The target is an acyl carrier protein from a Pseudorhodoplanes species. The site is mostly helical, with the hydrophobic Leu62, Val65, Val68 and Leu69 lying among acidic residues that include Asp60, Asp61, Asp63, Glu66, Glu72, Glu73, Glu78, Asp81 and Asp85.

Target sequence: MALLRIALALLVTCTVARSATSLSVAGCQGAVTGLIADHFDVENPKVVPRANLEKDLGADDLDQVELVLAMEELFKIEIPDDEADRLKTVGDMVAFANRNAKTGCR

The starting design is an 89-residue minibinder that meets this site with its second and third helices.

Starting sequence: RIDIERLRRIVRIMKIVLRRDSSSNSRTRRILRYYDVFENKLDELARRSRRHGHSHRRRRRIRRLHHLVRRLQRRVKNIPSVRIVLALL

Predicted complex (target, then binder):
Amino acid sequence: MALLRIALALLVTCTVARSATSLSVAGCQGAVTGLIADHFDVENPKVVPRANLEKDLGADDLDQVELVLAMEELFKIEIPDDEADRLKTVGDMVAFANRNAKTGCR
Amino acid sequence: RIDIERLRRIVRIMKIVLRRDSSSNSRTRRILRYYDVFENKLDELARRSRRHGHSHRRRRRIRRLHHLVRRLQRRVKNIPSVRIVLALL
Repeated sequence: MALLRIALALLVTCTVARSATSLSVAGCQGAVTGLIADHFDVENPKVVPRANLEKDLGADDLDQVELVLAMEELFKIEIPDDEADRLKTVGDMVAFANRNAKTGCR
Repeated sequence: RIDIERLRRIVRIMKIVLRRDSSSNSRTRRILRYYDVFENKLDELARRSRRHGHSHRRRRRIRRLHHLVRRLQRRVKNIPSVRIVLALL
């Protein structure tokens, strides 16, 4: 993992080149896809809307909690339990962000 | 620096405090479920450590869990009983 988790950990804290400005409208979908790709250490093209977090990306319960919390921090929102339980695919997460991020995901 | 046994104690204390909180809202219940997940993972990691020692992957998972525990503590620190416990930890 030269593409090492150390780089991922630093990337999670900032995605430095993008985090200050990419929380704007244009970065929202890319940020969600990038967050998921970085979390599972997979290439971005494999993070497609139809991909199931558990079945296709191998998410366990800890991964799901971490992703929900990461989305809440990234978009400055709180995800209700019933909505969090429905986030089964990458597309679900992107759609939720598009609906609920303040103007940041257009 | 935090070790796994201290983190397990913190998680268990947080669960006790949150269960006793008189605020029975969905946010507190969700955070309590997340601490259940954390406790289960920490118990698994503690079991493996007794047999196999430490690995880079194990240390990384412990750091992830520590970060998540602290993030959730910040979400509930406005609860007076949580604030008191955090000052003691």

Nothing here has been made or tested; all structures and outcomes are computed. Each design is compared with the best so far, called the working design.

## Design 1

Would L68Y/N78G hurt the binder's grip on the target? No, it is predicted to improve it greatly, and this becomes the working design. On helix 3, binder Leu68 lies against target Leu62 and Glu66, whereas the larger tyrosine reaches Glu66 and Leu69. Binder His67 and Arg71 gain contacts with target Glu73, and binder Arg60 hydrogen-bonds to the backbone of target Asp38. Loop position 78 has no lasting contact either way, though neither substitution can be credited alone.

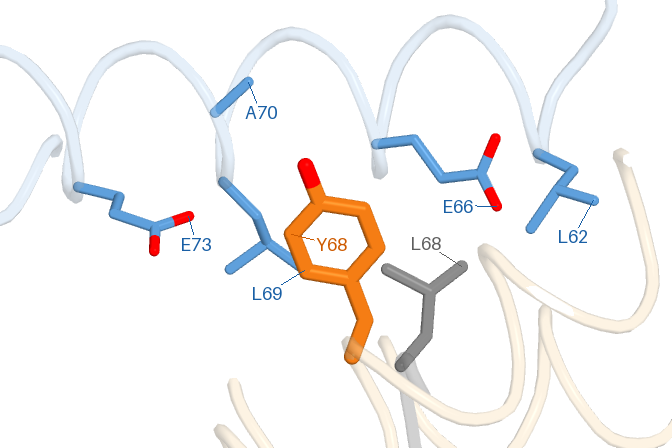
L68Y near target Leu62, Glu66, Leu69, Ala70 and Glu73, with the old side chain gray, the new one orange and target residues blue. In every panel, a dashed line is a polar contact in that particular model; the text counts only contacts that most of the models share.

## Design 2

What does R74A do to the interaction? It tightens the modelled interaction and is carried forward. Neither side chain at this helix 3 position holds a target contact, and binder Arg71 stops packing against target Glu73, so the contacts do not explain the gain.

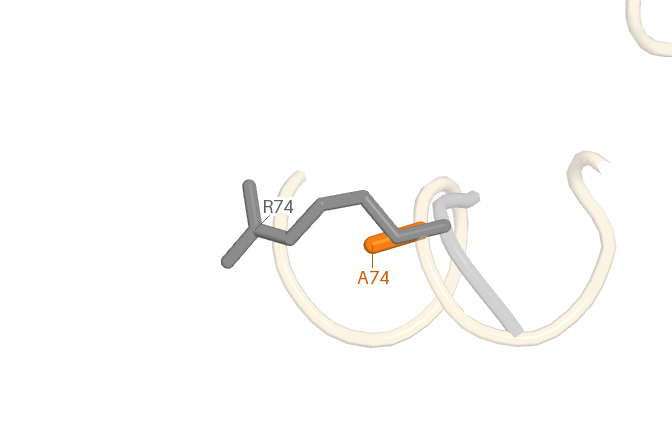
R74A, with no target residue close enough to draw.

## Design 3

How would you characterise the impact of R33K on the bound state? Predicted stability is essentially unaltered, and the working design stays. On helix 2, binder Arg33 forms a salt bridge with target Asp81 that lysine does not maintain, suggesting that this bridge is dispensable.

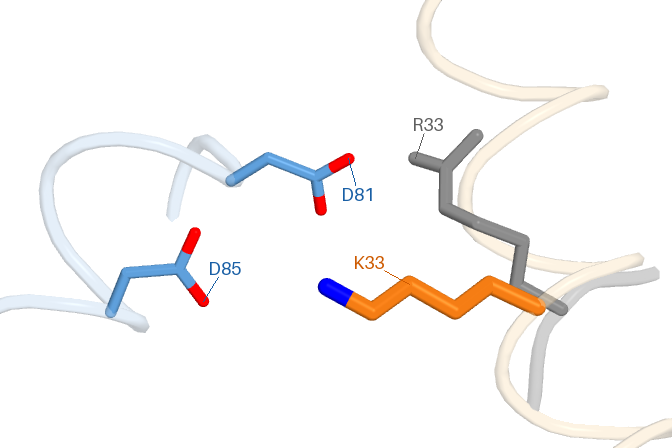
R33K beside target Asp81 and Asp85.

## Design 4

Would R30L/Y68V weaken the binder's hold? Yes, predicted binding falls sharply, and the pair is dropped. Binder Arg30, on helix 2, has salt bridges to target Glu72 and Asp81, while binder Tyr68 covers target Glu66, Leu69 and Ala70. Losing charge and bulk together may be too much here, but the variant has no reliable pose to inspect.

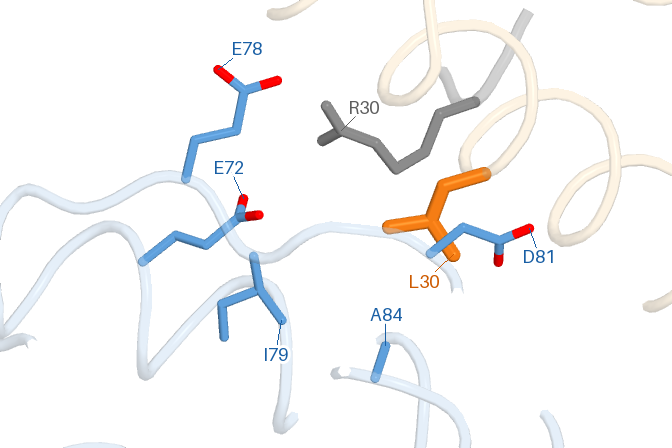
R30L near target Glu72, Glu78, Ile79, Asp81 and Ala84.

## Design 5

What does F38V/Y68V do to the interaction? It is expected to tighten it, giving a new working design. On helix 2, binder Phe38 rests on target Leu62 and Val65, but valine only grazes Leu62. Binder Val68 keeps just target Glu66.

Elsewhere, binder Arg33 gains target Asp85, Lys41 gains target Asp61, and Tyr34 reaches target Val68, although binder Arg30, Arg60 and Arg61 each lose a polar contact. Removing both rings may let the helices settle differently.

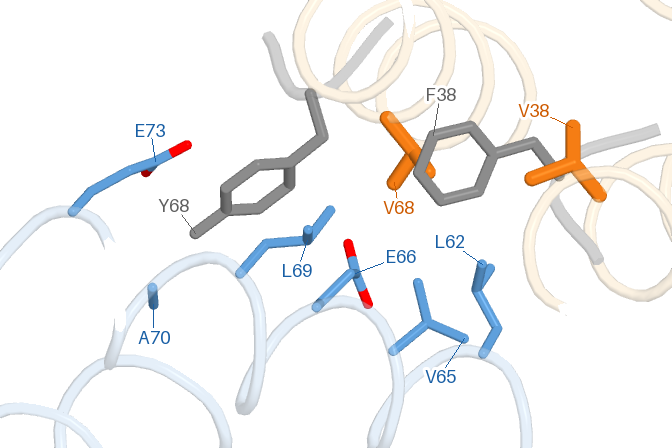
F38V/Y68V with target Leu62, Val65, Glu66, Leu69, Ala70 and Glu73.

## Design 6

How does R33K/R71E/R75H affect the bound state? It is destabilised in the prediction, so the working design stands. Binder Lys33 keeps target Asp81 but loses Asp85. On helix 3, binder Arg71 and Arg75 both lie on target Leu69 and pair with Glu73; Arg75 also pairs with Glu72 and hydrogen-bonds to the Leu69 backbone. Their replacements make only glancing contact. Glutamate and a shorter, mostly neutral histidine probably suit this acidic patch poorly.

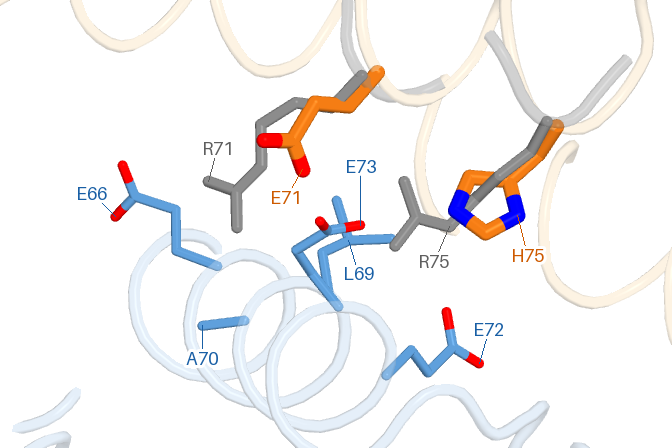
R71E/R75H with target Glu66, Leu69, Ala70, Glu72 and Glu73.

## Design 7

Would Y34L/R75A hurt the binder's grip? Yes, it is predicted to weaken binding severely and is not kept. Binder Tyr34, on helix 2, spans target Val65, Val68 and Leu69, and alanine cannot supply the salt bridges of binder Arg75. No dependable pose emerges, and either loss could contribute.

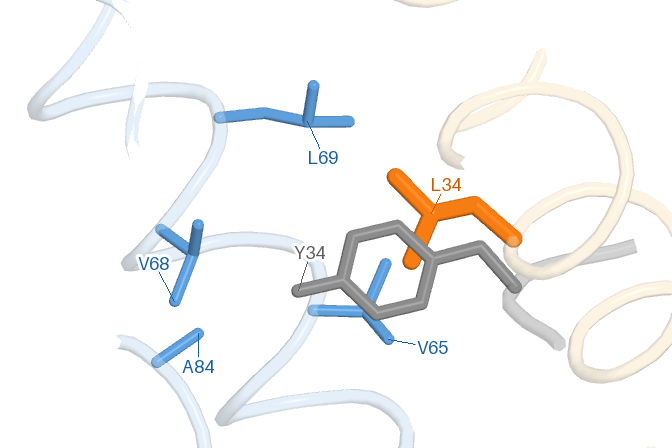
Y34L near target Val65, Val68, Leu69 and Ala84.

## Design 8

What does Y34T do to the interaction? It loosens the computed interaction greatly and is discarded. Of the tyrosine's hydrophobic partners, threonine reaches only target Val65. Binder Val37 also loses target Val65, and binder Leu72 loses target Leu69, suggesting that the ring supports nearby packing in this working design.

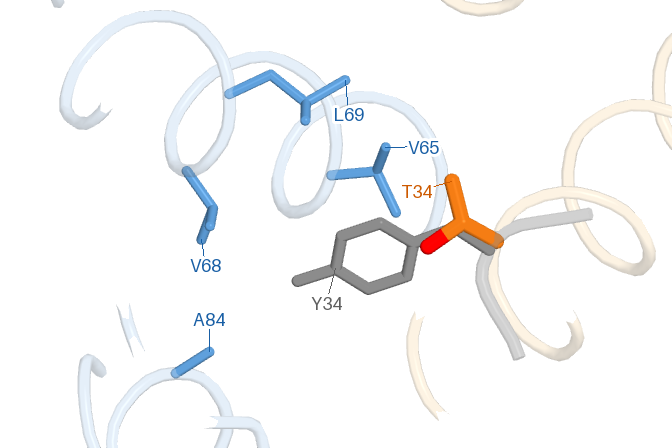
Y34T near target Val65, Val68, Leu69 and Ala84.

## Design 9

How would you characterise the impact of K41D/R75A/V76G? The modelled bound state is destabilised, and none of these is retained. On helix 2, binder Lys41 pairs with target Asp60 and Asp61 and leans on Leu62; aspartate merely brushes Leu62 and brings a like charge toward those acids. Binder Ala75 loses the arginine's contacts, while position 76 has none either way. Lost charge pairing is a plausible cause, though glycine may also weaken helix 3.

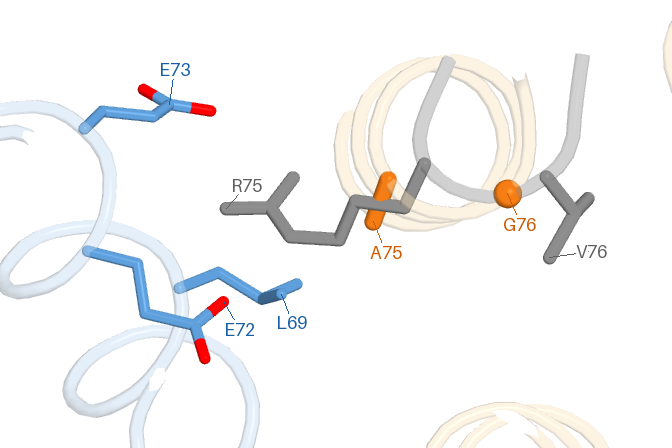
R75A/V76G near target Leu69, Glu72 and Glu73.

## Design 10

Would Y34L alone weaken the binder's hold? Yes, predicted binding drops steeply, and the tyrosine stays. Leucine keeps target Val65 but misses Val68 and Leu69, and binder Arg75 stops packing on target Glu73. Hydrophobicity alone apparently cannot replace the ring's reach here.

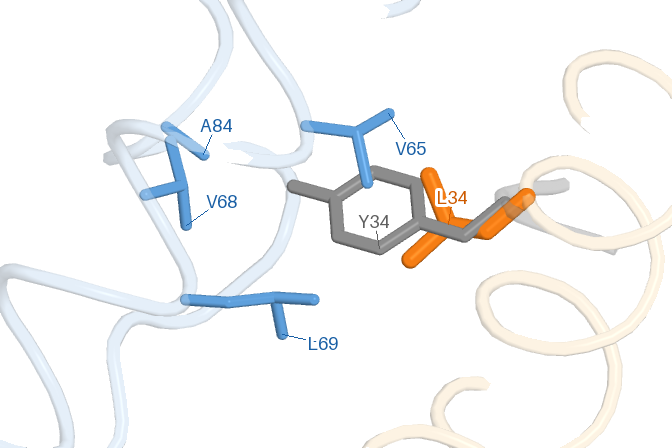
Y34L with target Val65, Val68, Leu69 and Ala84.

## Design 11

What does V37Y/V68R do to the interaction? It is expected to loosen it greatly and is set aside. On helix 2, binder Val37 touches target Asp61, Leu62 and Val65; tyrosine loses Val65. At binder position 68, arginine trades packing on target Glu66 for salt bridges to Asp60, Asp63 and Glu66, plus contact with Leu62. The pose shifts, however, and binder Arg27 loses target Glu78. The new bridges seem not to compensate for the altered fit.

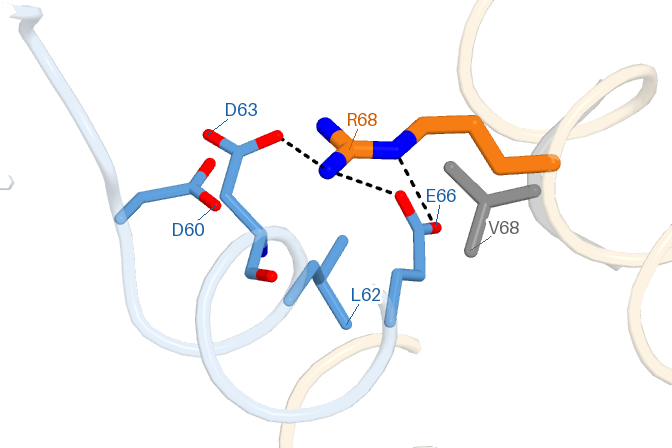
V68R with target Asp60, Leu62, Asp63 and Glu66, the old binder laid onto the new pose.

## Design 12

How does I31L affect the bound state? Its predicted stability is much the same, and the working design is unchanged. Neither of these similar side chains on helix 2 engages the target steadily, which probably explains the tolerance.

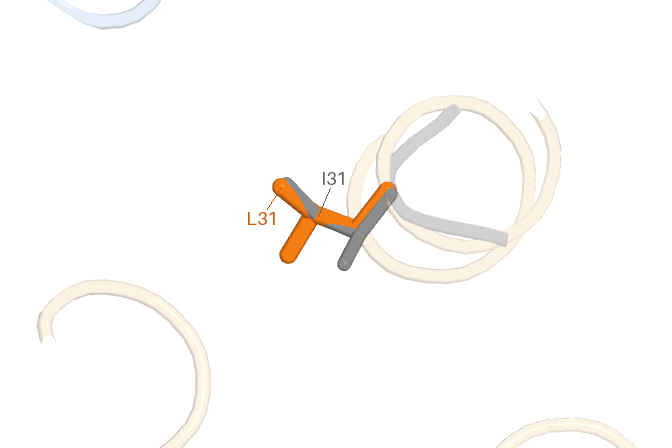
I31L, with no target residue near enough to show.

## Design 13

Would R33K/R71Q hurt the binder's grip? No, predicted binding holds steady, and the working design remains. Binder Lys33 preserves the bridges to target Asp81 and Asp85. Binder Gln71 still rests on target Leu69 but gives up the bridge to Glu73, which therefore appears optional.

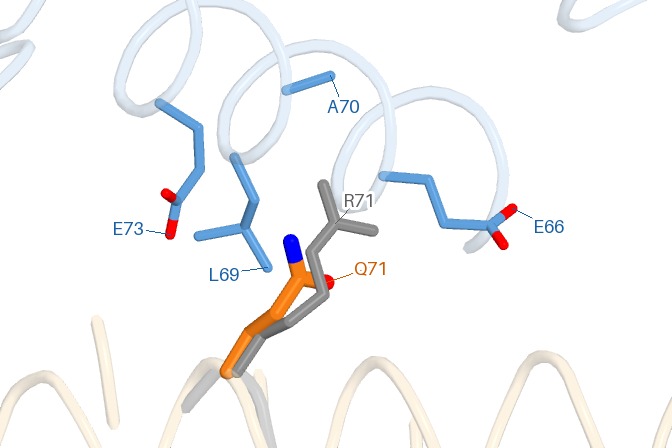
R71Q near target Glu66, Leu69, Ala70 and Glu73.

## Design 14

What does R30L/R33K/Y34Q do to the interaction? It tightens the modelled interaction, and this becomes the working design. Binder Leu30 gives up the arginine's links to target Glu72 and the Ile79 backbone, and packs on Asp81 and Ala84. Binder Lys33 keeps both salt bridges and also packs on target Asp81, which gains a backbone hydrogen bond from binder Ser26 and a salt bridge from binder Arg29.

Binder Gln34 touches only target Val65, as threonine and leucine do. The richer network around target Asp81 may offset the missing ring, but no substitution can take the credit alone.

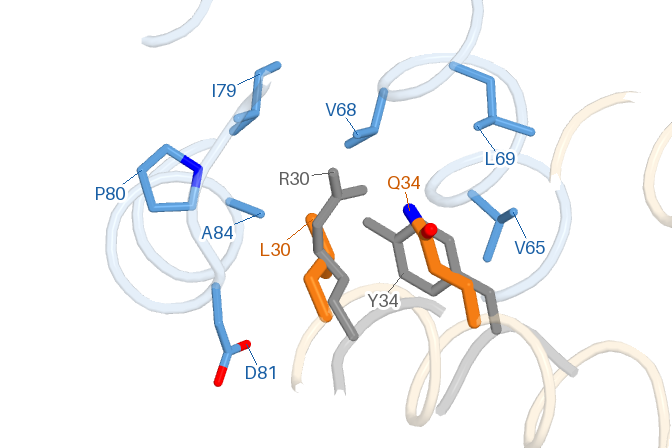
R30L/Y34Q with target Val65, Val68, Leu69, Ile79, Pro80, Asp81 and Ala84.

## Design 15

How would you characterise the impact of V37M/R64K/R71E? The bound state is predicted to be strongly destabilised, so the working design stands. On helix 3, binder Arg64 packs on target Leu62 and Glu66 and pairs with Asp63 and Glu66. Lysine may span those acids less well, methionine may crowd the space of binder Val37, and binder Glu71 may repel target Glu73. Without a trustworthy pose, these remain possibilities.

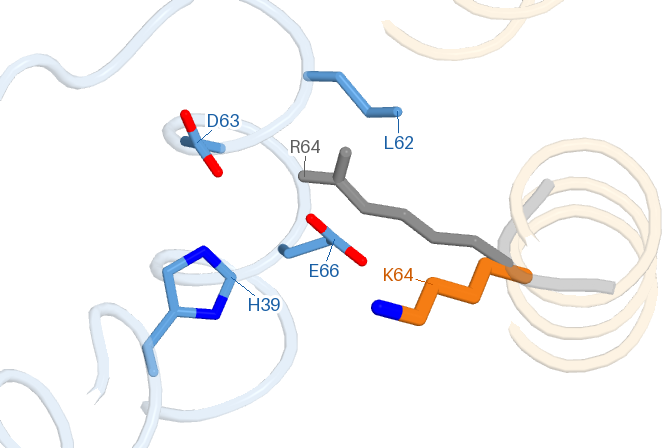
R64K near target His39, Leu62, Asp63 and Glu66, the variant laid onto the earlier design's pose.

## Design 16

Would L65I/V76G weaken the binder's hold? Yes, computed binding is far weaker, and the pair is dropped. On helix 3, binder Leu65 sits against target Leu62, which isoleucine hardly reaches. Binder position 76 still has no lasting contact, but neighbouring Arg75 loses target Glu73 and its hydrogen bond to the Leu69 backbone. Altered branching, a more flexible helix or both could be responsible.

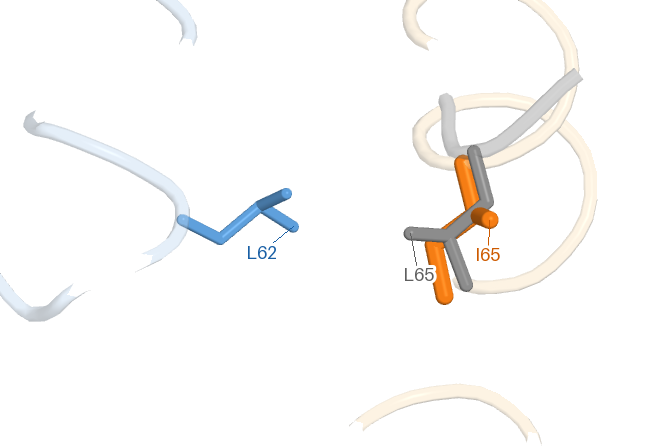
L65I beside target Leu62.

## Design 17

What does L65K do to the interaction? It is predicted to loosen it drastically and is not kept. No convincing pose is found. Although the site is acidic, binder Leu65 faces the hydrophobic target Leu62, where a charged side chain probably fits badly.

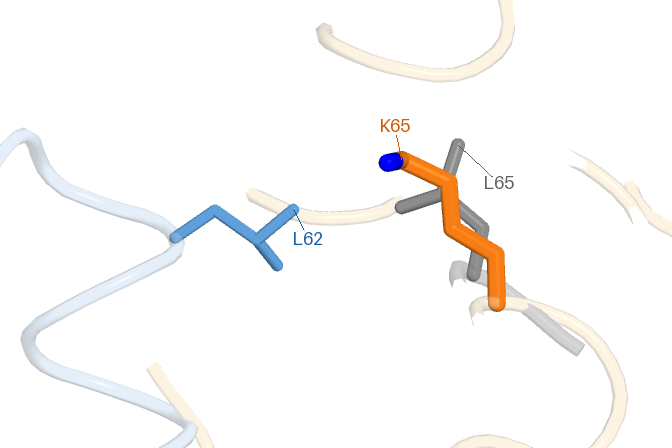
L65K beside target Leu62, the variant laid onto the earlier design's pose.

## What the target wants

The best overall is design 14, which carries R30L/R33K/Y34Q/F38V/L68V/R74A/N78G. It has a confidently modelled interface and is predicted to bind far better than the starting design.

Final sequence: RIDIERLRRIVRIMKIVLRRDSSSNSRTRLILKQYDVVENKLDELARRSRRHGHSHRRRRRIRRLHHVVRRLQARVKGIPSVRIVLALL

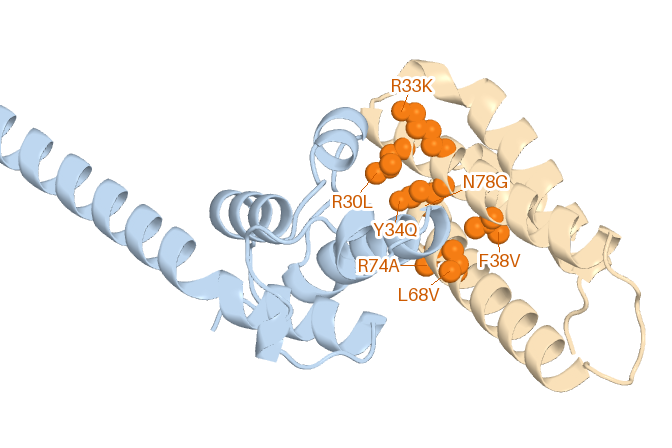
The final complex, with the target pale blue, the binder pale orange and side chains that differ from the start as orange spheres.

The predictions favor a compact hydrophobic centre: binder Val37 and Leu65 against target Leu62, and binder Leu72 against target Leu69. Leucine at 65 has the more direct support, since lysine alone is enough to spoil predicted binding. Small valines suit binder positions 38 and 68 when introduced together.

Around that centre, they favor long, positive side chains facing the target's acids: binder Lys41 at Asp60 and Asp61, Arg64 at Asp63 and Glu66, Arg75 at Glu72 and Glu73, Arg27 at Glu78, and Arg29 and Lys33 at Asp81. These roles are inferred from contacts and combined substitutions. Binder position 33 accepts arginine or lysine, 71 tolerates glutamine, and 74 does better as alanine. Position 34 favors tyrosine over threonine or leucine alongside Arg30, while glutamine works in combination with Leu30 and Lys33.

The predictions argue against charge at binder position 65. More tentatively, because each comes with other substitutions, they disfavor acids at 41 or 71, shorter side chains at 75, larger ones at 37 and glycine at 76.